Client: The target is a LuxR family transcriptional regulator from Chitinophagaceae: MQTTATNRIETSLSSLSPREVEILYWIAEGKGSKEIAATLHLSVHTVQKHTKNIYRKLDVHNKIEALNKTKWLIASLYRNRN

The starting antibody Fv, numbered sequentially along each chain, is: VH: QVQLQESGPGLVKPSETLSLTCTVSGGSIRGRPWTWIRQPPGKGLEWIGYILSEDYAVYNPSLKSRVTISVDTSKSQFSLKLSSVTAADTAVYYCATNTDPRSPYGGPMDVWGHGTTVTVSS VL: DIQMTQSPSSVSASVGDRVTITCRASQGIDSELAWYQQKPGKAPKLLIYAASRLQSGVPSRFSGSGSGTDFTLTISSLQPEDFATYYCQQFYSYPLTFGQGTKVEIK

This is the structural model for those sequences.
Amino acid sequence: MQTTATNRIETSLSSLSPREVEILYWIAEGKGSKEIAATLHLSVHTVQKHTKNIYRKLDVHNKIEALNKTKWLIASLYRNRN
Amino acid sequence: QVQLQESGPGLVKPSETLSLTCTVSGGSIRGRPWTWIRQPPGKGLEWIGYILSEDYAVYNPSLKSRVTISVDTSKSQFSLKLSSVTAADTAVYYCATNTDPRSPYGGPMDVWGHGTTVTVSS
Amino acid sequence: DIQMTQSPSSVSASVGDRVTITCRASQGIDSELAWYQQKPGKAPKLLIYAASRLQSGVPSRFSGSGSGTDFTLTISSLQPEDFATYYCQQFYSYPLTFGQGTKVEIK
């Protein structure tokens, strides 16, 4: 049951880049910046930069707020995973 | 090992809707960026959009009012509909995805279909 | 939109030549760039991802470099099968734009 709320969240989420969606997914999986960096072959600095961009684009200040604001997207991606 | 194949009508009349299907085999249709890209004759590549889940698709703003991408997991297919076509929509249409298990949503397209030519003509 | 501008539009070269193709982004894209090869009548083939990483199965004569706005694809010793059109694509922001292409032709 997410028609109205999804529209507002999806508008905000559509500003996230492909890399930012990727990083958000791994954050939701409980991975820290070092582990994400190793997985994606990025520097830790680059992962932290993307994380800041995610927070700025979502107008949030931390991981918990980011995950709460994007939980429909994350749930949708989990439903489509093996 | 994922394989993609485009299908659909090769000829579409102006003002009608172009409708294509991409059939996914050799792997799961889940968890990947199911992408459409087109190439007008003799020209470069244009990203149309992709779908990550039935609830999350992103489209090129130049086409956003006319394009819909959808997925049918029961048939292992995803589709493109482009409404109100003109001669400018004549192109080879490719479906594509990224199969890197470490970067399922943020990487370039490492698997492509063979392409299907769509001509818009009266 | 981020514009991707490739140079040159075409290159005439002989087997064994070193070929360099550039791609310039209209704004910074970090290392979020890929290179593709396309032969006539065929789909593009991924060569390089993350600006400099070689895709599995791609010959080591292909290499990529750059970050920010200026990127280069180099073919160290051109082979007969390398005559094709090459495209860059940025993955930094939507829409995920391609360069206009560089055609590598036999001299």
């Amino acid at each position: 049951m997410q028609t109205t709320a999804t529209n507002r969240i999806e508008t905000s989420l559509s500003s996230l880049s492909p890399r930012e969606v990727e990083i958000l997914y791994w954050i939701a999986e409980g991975k820290g910046s070092k582990e994400i960096a190793a997985t994606l072959h990025l520097s830790v600095h680059t992962v932290q930069k993307h994380t800041k961009n995610i927070y700025r684009k979502l107008d949030v200040h931390n991981k918990i707020e980011a995950l709460n604001k994007t939980k429909w997207l994350i749930a949708s991606l989990y439903r489509n995973r093996n | 090992q994922v394989q993609l194949q485009e299908s659909g009508p090769g000829l579409v009349k102006p003002s009608e809707t172009l409708s294509l299907t991409c059939t996914v085999s050799g792997g799961s249709i889940r968890g990947r960026p199911w992408t459409w890209i087109r190439q007008p004759p003799g020209k470069g590549l244009e990203w149309i959009g992709y779908i990550l889940s039935e609830d999350y698709a992103v489209y090129n703003p130049s086409l956003k009012s006319r394009v819909t991408i959808s997925v049918d997991t029961s048939k292992s297919q995803f589709s493109l509909k482009l409404s109100s076509v003109t001669a400018a929509d004549t192109a080879v249409y490719y479906c594509a995805t990224n199969t890197d298990p470490r970067s399922p949503y943020g990487g370039p397209m490492d698997v492509w279909g063979h392409g299907t030519t769509v001509t818009v003509s009266s | 939109d981020i514009q991707m501008t490739q140079s040159p539009s075409s290159v005439s070269a002989s087997v064994g030549d070193r070929v360099t193709i550039t791609c310039r982004a209209s704004q910074g894209i970090d290392s979020e760039l890929a290179w593709y090869q396309q032969k006539p009548g065929k789909a593009p083939k991924l060569l390089i991802y993350a600006a400099s990483r070689l895709q599995s199965g791609v010959p080591s004569r292909f290499s990529g470099s750059g970050s920010g706005t200026d990127f280069t694809l180099t073919i160290s010793s051109l082979q007969p099968e390398d005559f094709a059109t090459y495209y860059c694509q940025q993955f930094y922001s939507y829409p995920l734009t391609f360069g206009q292409g560089t055609k590598v032709e036999i001299k």

Consultant: All structures and binding outcomes here are computed predictions, not measurements.

Client: What does heavy-chain G31P + Y56F with light-chain E32D do?

Consultant: On the target, heavy-chain Gly31 makes a backbone hydrogen bond with Asn80, heavy-chain Tyr56 bonds to Leu13's backbone, and light-chain Glu32 pairs with Arg19. The variant is predicted to bind worse. The salt bridge survives, but proline and phenylalanine offer only packing, so the lost hydrogen bonds may be responsible.

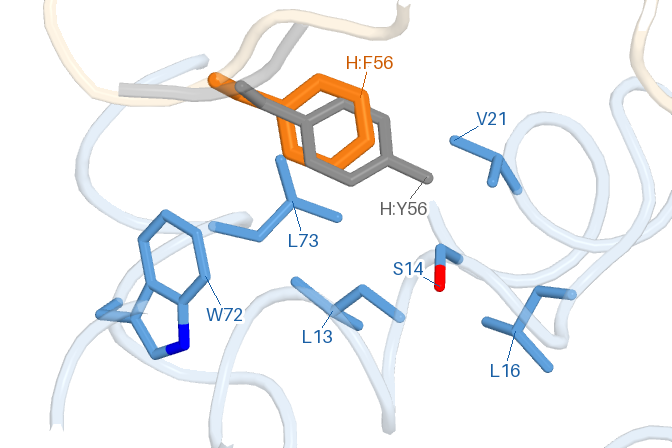
Heavy-chain Y56F near target Leu13, Trp72 and Leu73, with the old side chain gray, the new one orange and target residues blue. In every panel, a dashed line is a polar contact in that particular model; only those that persist from model to model count as bonds in the text.

Client: And heavy-chain P101Y?

Consultant: The proline has no consistent target contact. Predicted binding stays about the same. Tyrosine only grazes target Arg81, apparently adding little.

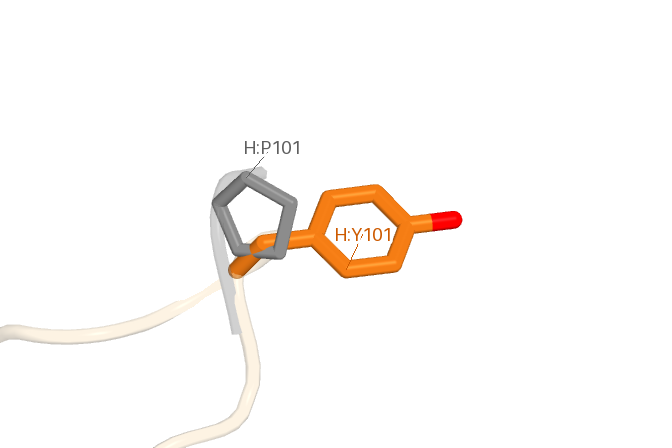
Heavy-chain P101Y, with no target residue close enough to draw.

Client: What about heavy-chain S103Y?

Consultant: The serine brushes target Arg19, Glu22 and Leu40. With tyrosine, the antibody is predicted to bind worse. The ring rests against Arg19, but may be too bulky for this polar spot.

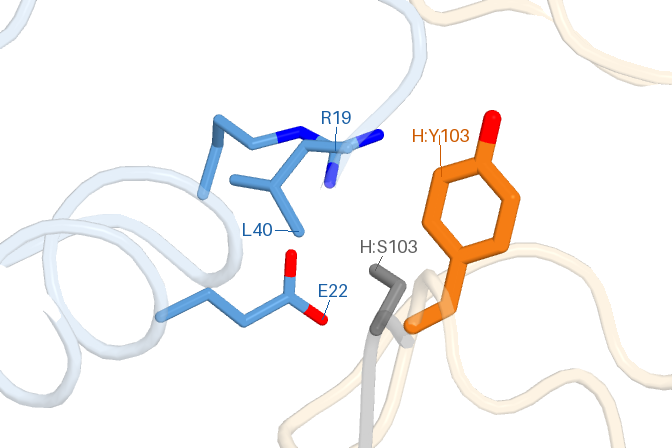
Heavy-chain S103Y beside target Arg19, Glu22 and Leu40.

Client: Heavy-chain P104F + G106V with light-chain Y92S?

Consultant: Heavy-chain Gly106 hydrogen-bonds through its backbone to target Glu22; the proline and tyrosine make only glancing contacts. This combination is predicted to bind worse. Phenylalanine meets target Arg81 and valine meets Pro18, but the Glu22 bond disappears, which may outweigh that packing.

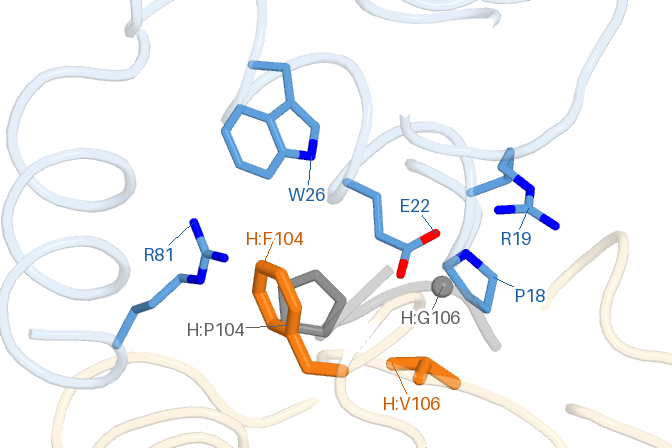
Heavy-chain P104F + G106V among target Pro18, Glu22 and Arg81.

Client: How does heavy-chain S53A + E54P + D55E fare?

Consultant: The serine bonds to target Ser76, the glutamate skims Asn80, and the aspartate touches Trp72 and pairs with Arg79. Little changes in predicted binding. Heavy-chain Glu55 takes over the Ser76 bond and keeps the salt bridge, so the polar contacts seem largely redistributed.

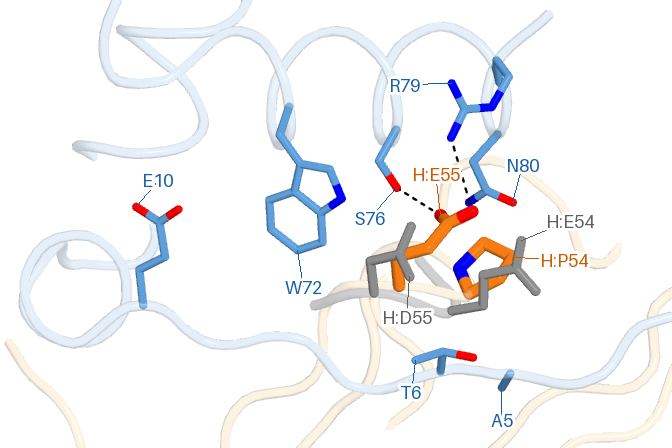
Heavy-chain E54P + D55E near target Ser76, Arg79 and Asn80.

Client: Heavy-chain G31E with light-chain Y92G + Y94H?

Consultant: The glycine bonds to target Asn80. Light-chain Tyr92 brushes target Ser17 and Asn53, while light-chain Tyr94 covers Leu16, Ser17 and Pro18. The variant is predicted to bind far worse. Its placement on the target is too uncertain for contacts to explain why.

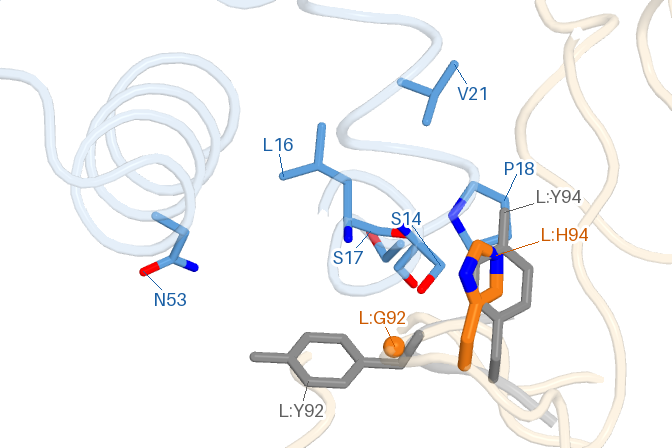
Light-chain Y92G + Y94H with target Leu16, Ser17, Pro18 and Asn53.

Client: What about heavy-chain G106Y alone?

Consultant: The glycine supplies that backbone bond to target Glu22. Tyrosine here is predicted to bind worse, although it keeps the bond and lies against target Pro18, Arg19 and Glu22. Perhaps the loop needs glycine's small size or flexibility.

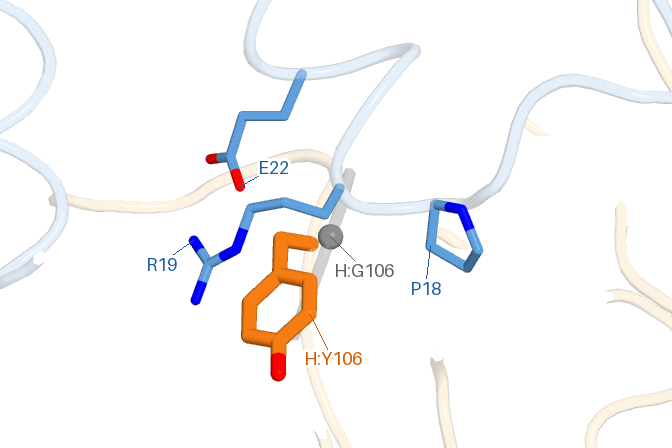
Heavy-chain G106Y beside target Pro18, Arg19 and Glu22.

Client: Heavy-chain S53A + Y105F with light-chain D30E + Y94L?

Consultant: Heavy-chain Ser53 bonds to target Ser76, and heavy-chain Tyr105 lies against Glu22, Tyr25 and Leu77. Light-chain Asp30 pairs with target Lys49, and light-chain Tyr94 covers Leu16 through Pro18. This variant is predicted to bind better and becomes the baseline.

Alanine gives up the Ser76 bond, while phenylalanine keeps the ring's contacts and adds target Arg81. The longer glutamate retains Lys49 and hydrogen-bonds to His45 and Thr46, and leucine settles along Ser15 through Ser17. The added reach plausibly helps, but no substitution can be credited individually.

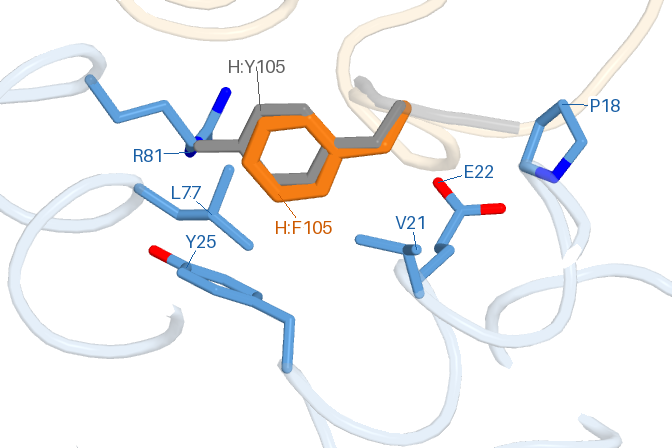
Heavy-chain Y105F among target Glu22, Tyr25, Leu77 and Arg81.

Client: What happens with light-chain Y92K?

Consultant: The tyrosine now rests on target His50 and hydrogen-bonds to Asn53. Lysine is predicted to bind far worse. It loses both contacts and merely grazes target Ser17; its positive charge may also be unwelcome near Lys49.

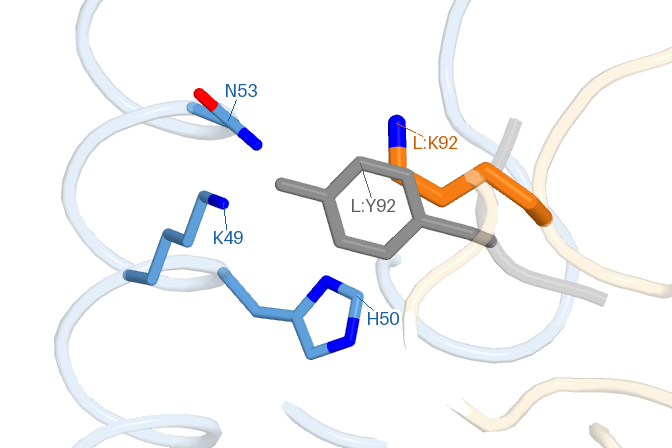
Light-chain Y92K near target Lys49, His50 and Asn53.

Client: Heavy-chain A53H + R102V with light-chain E30Y + L94F?

Consultant: On the target, the alanine skims Ser76 and Asn80, the arginine bonds to His41, the glutamate engages His45, Thr46 and Lys49, and the leucine lines Ser15 through Ser17. The set is predicted to bind far worse. Histidine gains a Ser76 bond, but valine abandons His41, tyrosine only packs, and phenylalanine keeps just Ser17. The lost polar contacts probably contribute.

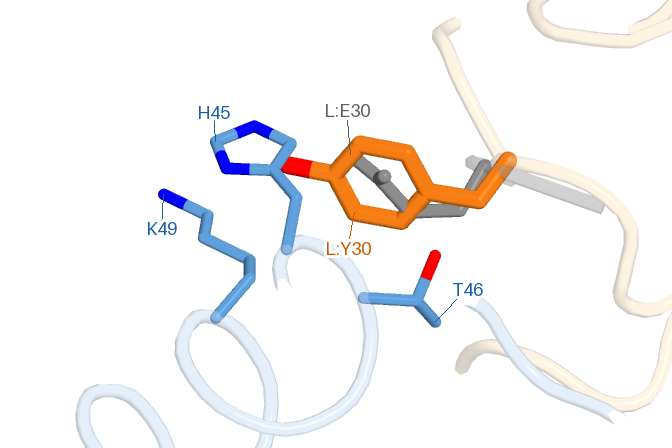
Light-chain E30Y beside target His45, Thr46 and Lys49.

Client: And light-chain S93D?

Consultant: The serine hardly reaches target Ser17. Aspartate is predicted to bind better and joins the baseline. It forms a salt bridge with target Lys57, which apparently outweighs the like charge of nearby Glu20.

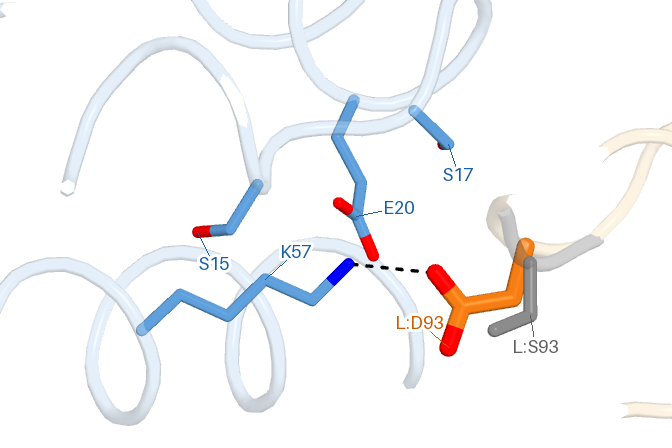
Light-chain S93D near target Ser17, Glu20 and Lys57.

Client: Heavy-chain D55F + S103T with light-chain E30D + L94P?

Consultant: The aspartate now touches target Trp72 and bonds to Ser76, while the serine bonds to Arg19 and Glu22. The glutamate holds target His45, Thr46 and Lys49, and the leucine spans Ser15 through Pro18. Together, the substitutions are predicted to bind worse. Phenylalanine and threonine trade hydrogen bonds for packing on target Leu73 and Leu40, the shorter acid keeps only Thr46, and proline only Ser17. Any of these losses could matter.

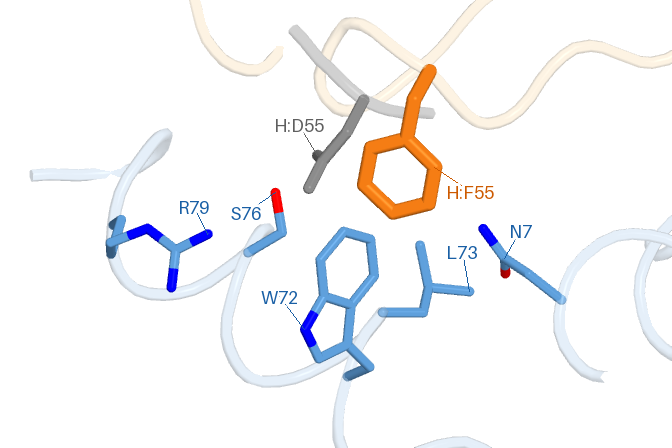
Heavy-chain D55F near target Trp72, Leu73 and Ser76.

Client: What does heavy-chain D55E do by itself?

Consultant: The aspartate has those contacts with target Trp72 and Ser76. Predicted binding is essentially unchanged. Glutamate keeps the Ser76 bond and pairs with Arg79 but leaves Trp72, seemingly an even exchange.

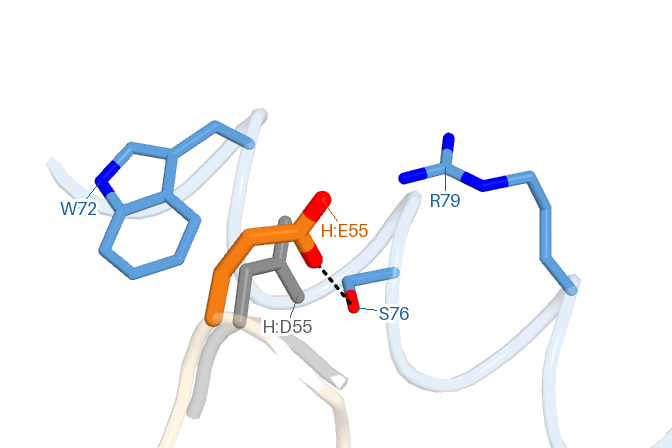
Heavy-chain D55E beside target Trp72, Ser76 and Arg79.

Client: And heavy-chain E54P + D55E with light-chain F91L?

Consultant: Heavy-chain Glu54 has no lasting contact, heavy-chain Asp55 meets target Trp72 and Ser76, and light-chain Phe91 grazes Arg19. The variant is predicted to bind better, so all three enter the baseline. The new glutamate engages target Ser76 and Arg79, while proline brushes Asn80 and leucine Arg19. Since D55E alone was neutral, the others presumably contribute, perhaps through loop shape; contacts don't settle it.

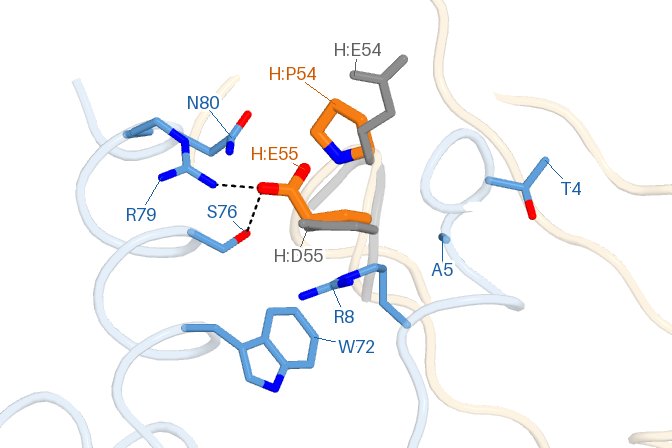
Heavy-chain E54P + D55E with target Ser76, Arg79 and Asn80.

Client: Light-chain Y49L + Y92M + L94F?

Consultant: Light-chain Tyr49, in the framework, makes no regular target contact. Light-chain Tyr92 engages target His50 and Asn53, and the leucine lines Ser15 through Ser17. This trio is predicted to bind worse. Methionine touches target Lys49 and His50 but loses the Asn53 bond, and phenylalanine keeps only Ser15; both are plausible costs.

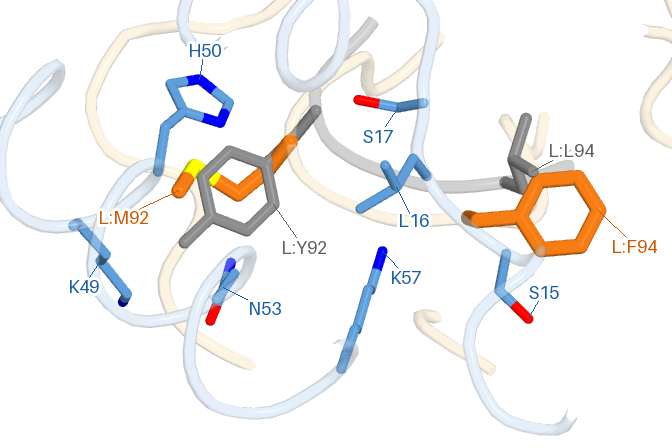
Light-chain Y92M + L94F near target Ser15, His50 and Asn53.

Client: Heavy-chain E55D + Y56D + G106L with light-chain L94T?

Consultant: On the target, the glutamate holds Ser76 and Arg79, and the tyrosine bonds to Leu13 and contacts Val21 and Leu73. The glycine bonds to Glu22, and the leucine lines Ser15 through Ser17. The result is predicted to bind far worse. Heavy-chain Asp56 picks up target Ser76 and threonine bonds to Ser15, but the Arg79, Leu13 and Glu22 bonds vanish. Replacing a ring with a charge beside hydrophobic residues probably hurts too.

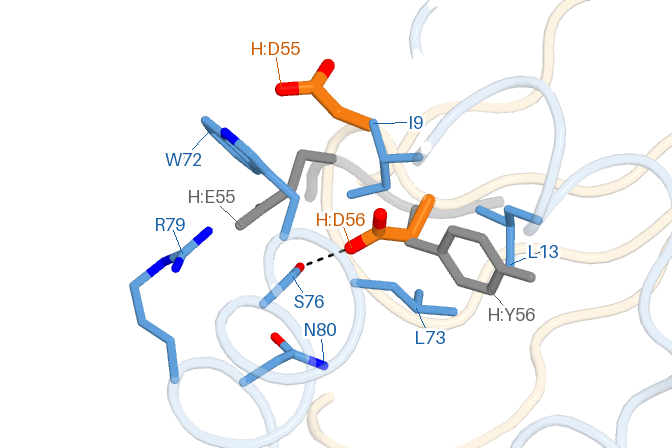
Heavy-chain E55D + Y56D near target Leu13, Leu73, Ser76 and Arg79.

Client: Heavy-chain V58I + R102S + G106E with light-chain E32D?

Consultant: The valine skims target Ser14 and Leu16, the arginine bonds to His41, the glycine to Glu22, and the glutamate to Arg19 and His50. This variant is predicted to bind worse. Isoleucine touches target Ser14, heavy-chain Glu106 adds an Arg19 salt bridge, and light-chain Asp32 keeps the polar contacts. However, the His41 bond goes, as do heavy-chain Ser103's hydrogen bonds, suggesting a disturbed CDR-H3.

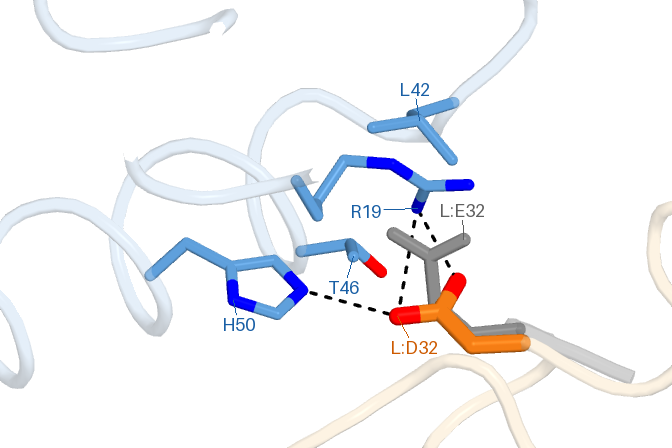
Light-chain E32D beside target Arg19 and His50.

Client: Which design comes out best overall?

Consultant: The one carrying heavy-chain S53A + E54P + D55E + Y105F and light-chain D30E + F91L + S93D + Y94L. It is predicted to bind far better than the start, with a confidently modelled interface: VH: QVQLQESGPGLVKPSETLSLTCTVSGGSIRGRPWTWIRQPPGKGLEWIGYILAPEYAVYNPSLKSRVTISVDTSKSQFSLKLSSVTAADTAVYYCATNTDPRSPFGGPMDVWGHGTTVTVSS VL: DIQMTQSPSSVSASVGDRVTITCRASQGIESELAWYQQKPGKAPKLLIYAASRLQSGVPSRFSGSGSGTDFTLTISSLQPEDFATYYCQQLYDLPLTFGQGTKVEIK

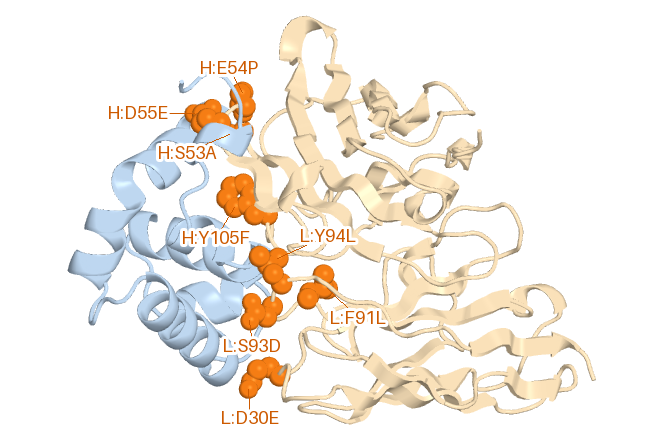
The final complex, target pale blue and binder pale orange, with side chains that differ from the start as orange spheres.

Client: What does this target want from a binder?

Consultant: The predictions favor light-chain acids facing the target's basic residues: Asp93 at Lys57, Glu32 at Arg19 and His50, and Glu30 at His45, Thr46 and Lys49. They also favor light-chain Tyr92 against target His50 and Asn53, and light-chain Leu94 along Ser15 through Ser17.

Among heavy-chain residues, they favor rings on hydrophobic patches, with Tyr56 at target Val21 and Leu73 and Phe105 at target Tyr25 and Leu77. Polar anchors complete the interface: heavy-chain Gly31 at target Asn80, heavy-chain Arg102 at target His41, and an acid at heavy-chain position 55 near target Ser76. Heavy-chain Ser103 and Gly106 are best kept small beside target Glu22.

Single substitutions argue against bulky rings at those two positions and against lysine at light-chain position 92. The other preferences rest mostly on combined changes and are less certain, but trading hydrogen bonds for packing alone repeatedly accompanies worse predicted binding.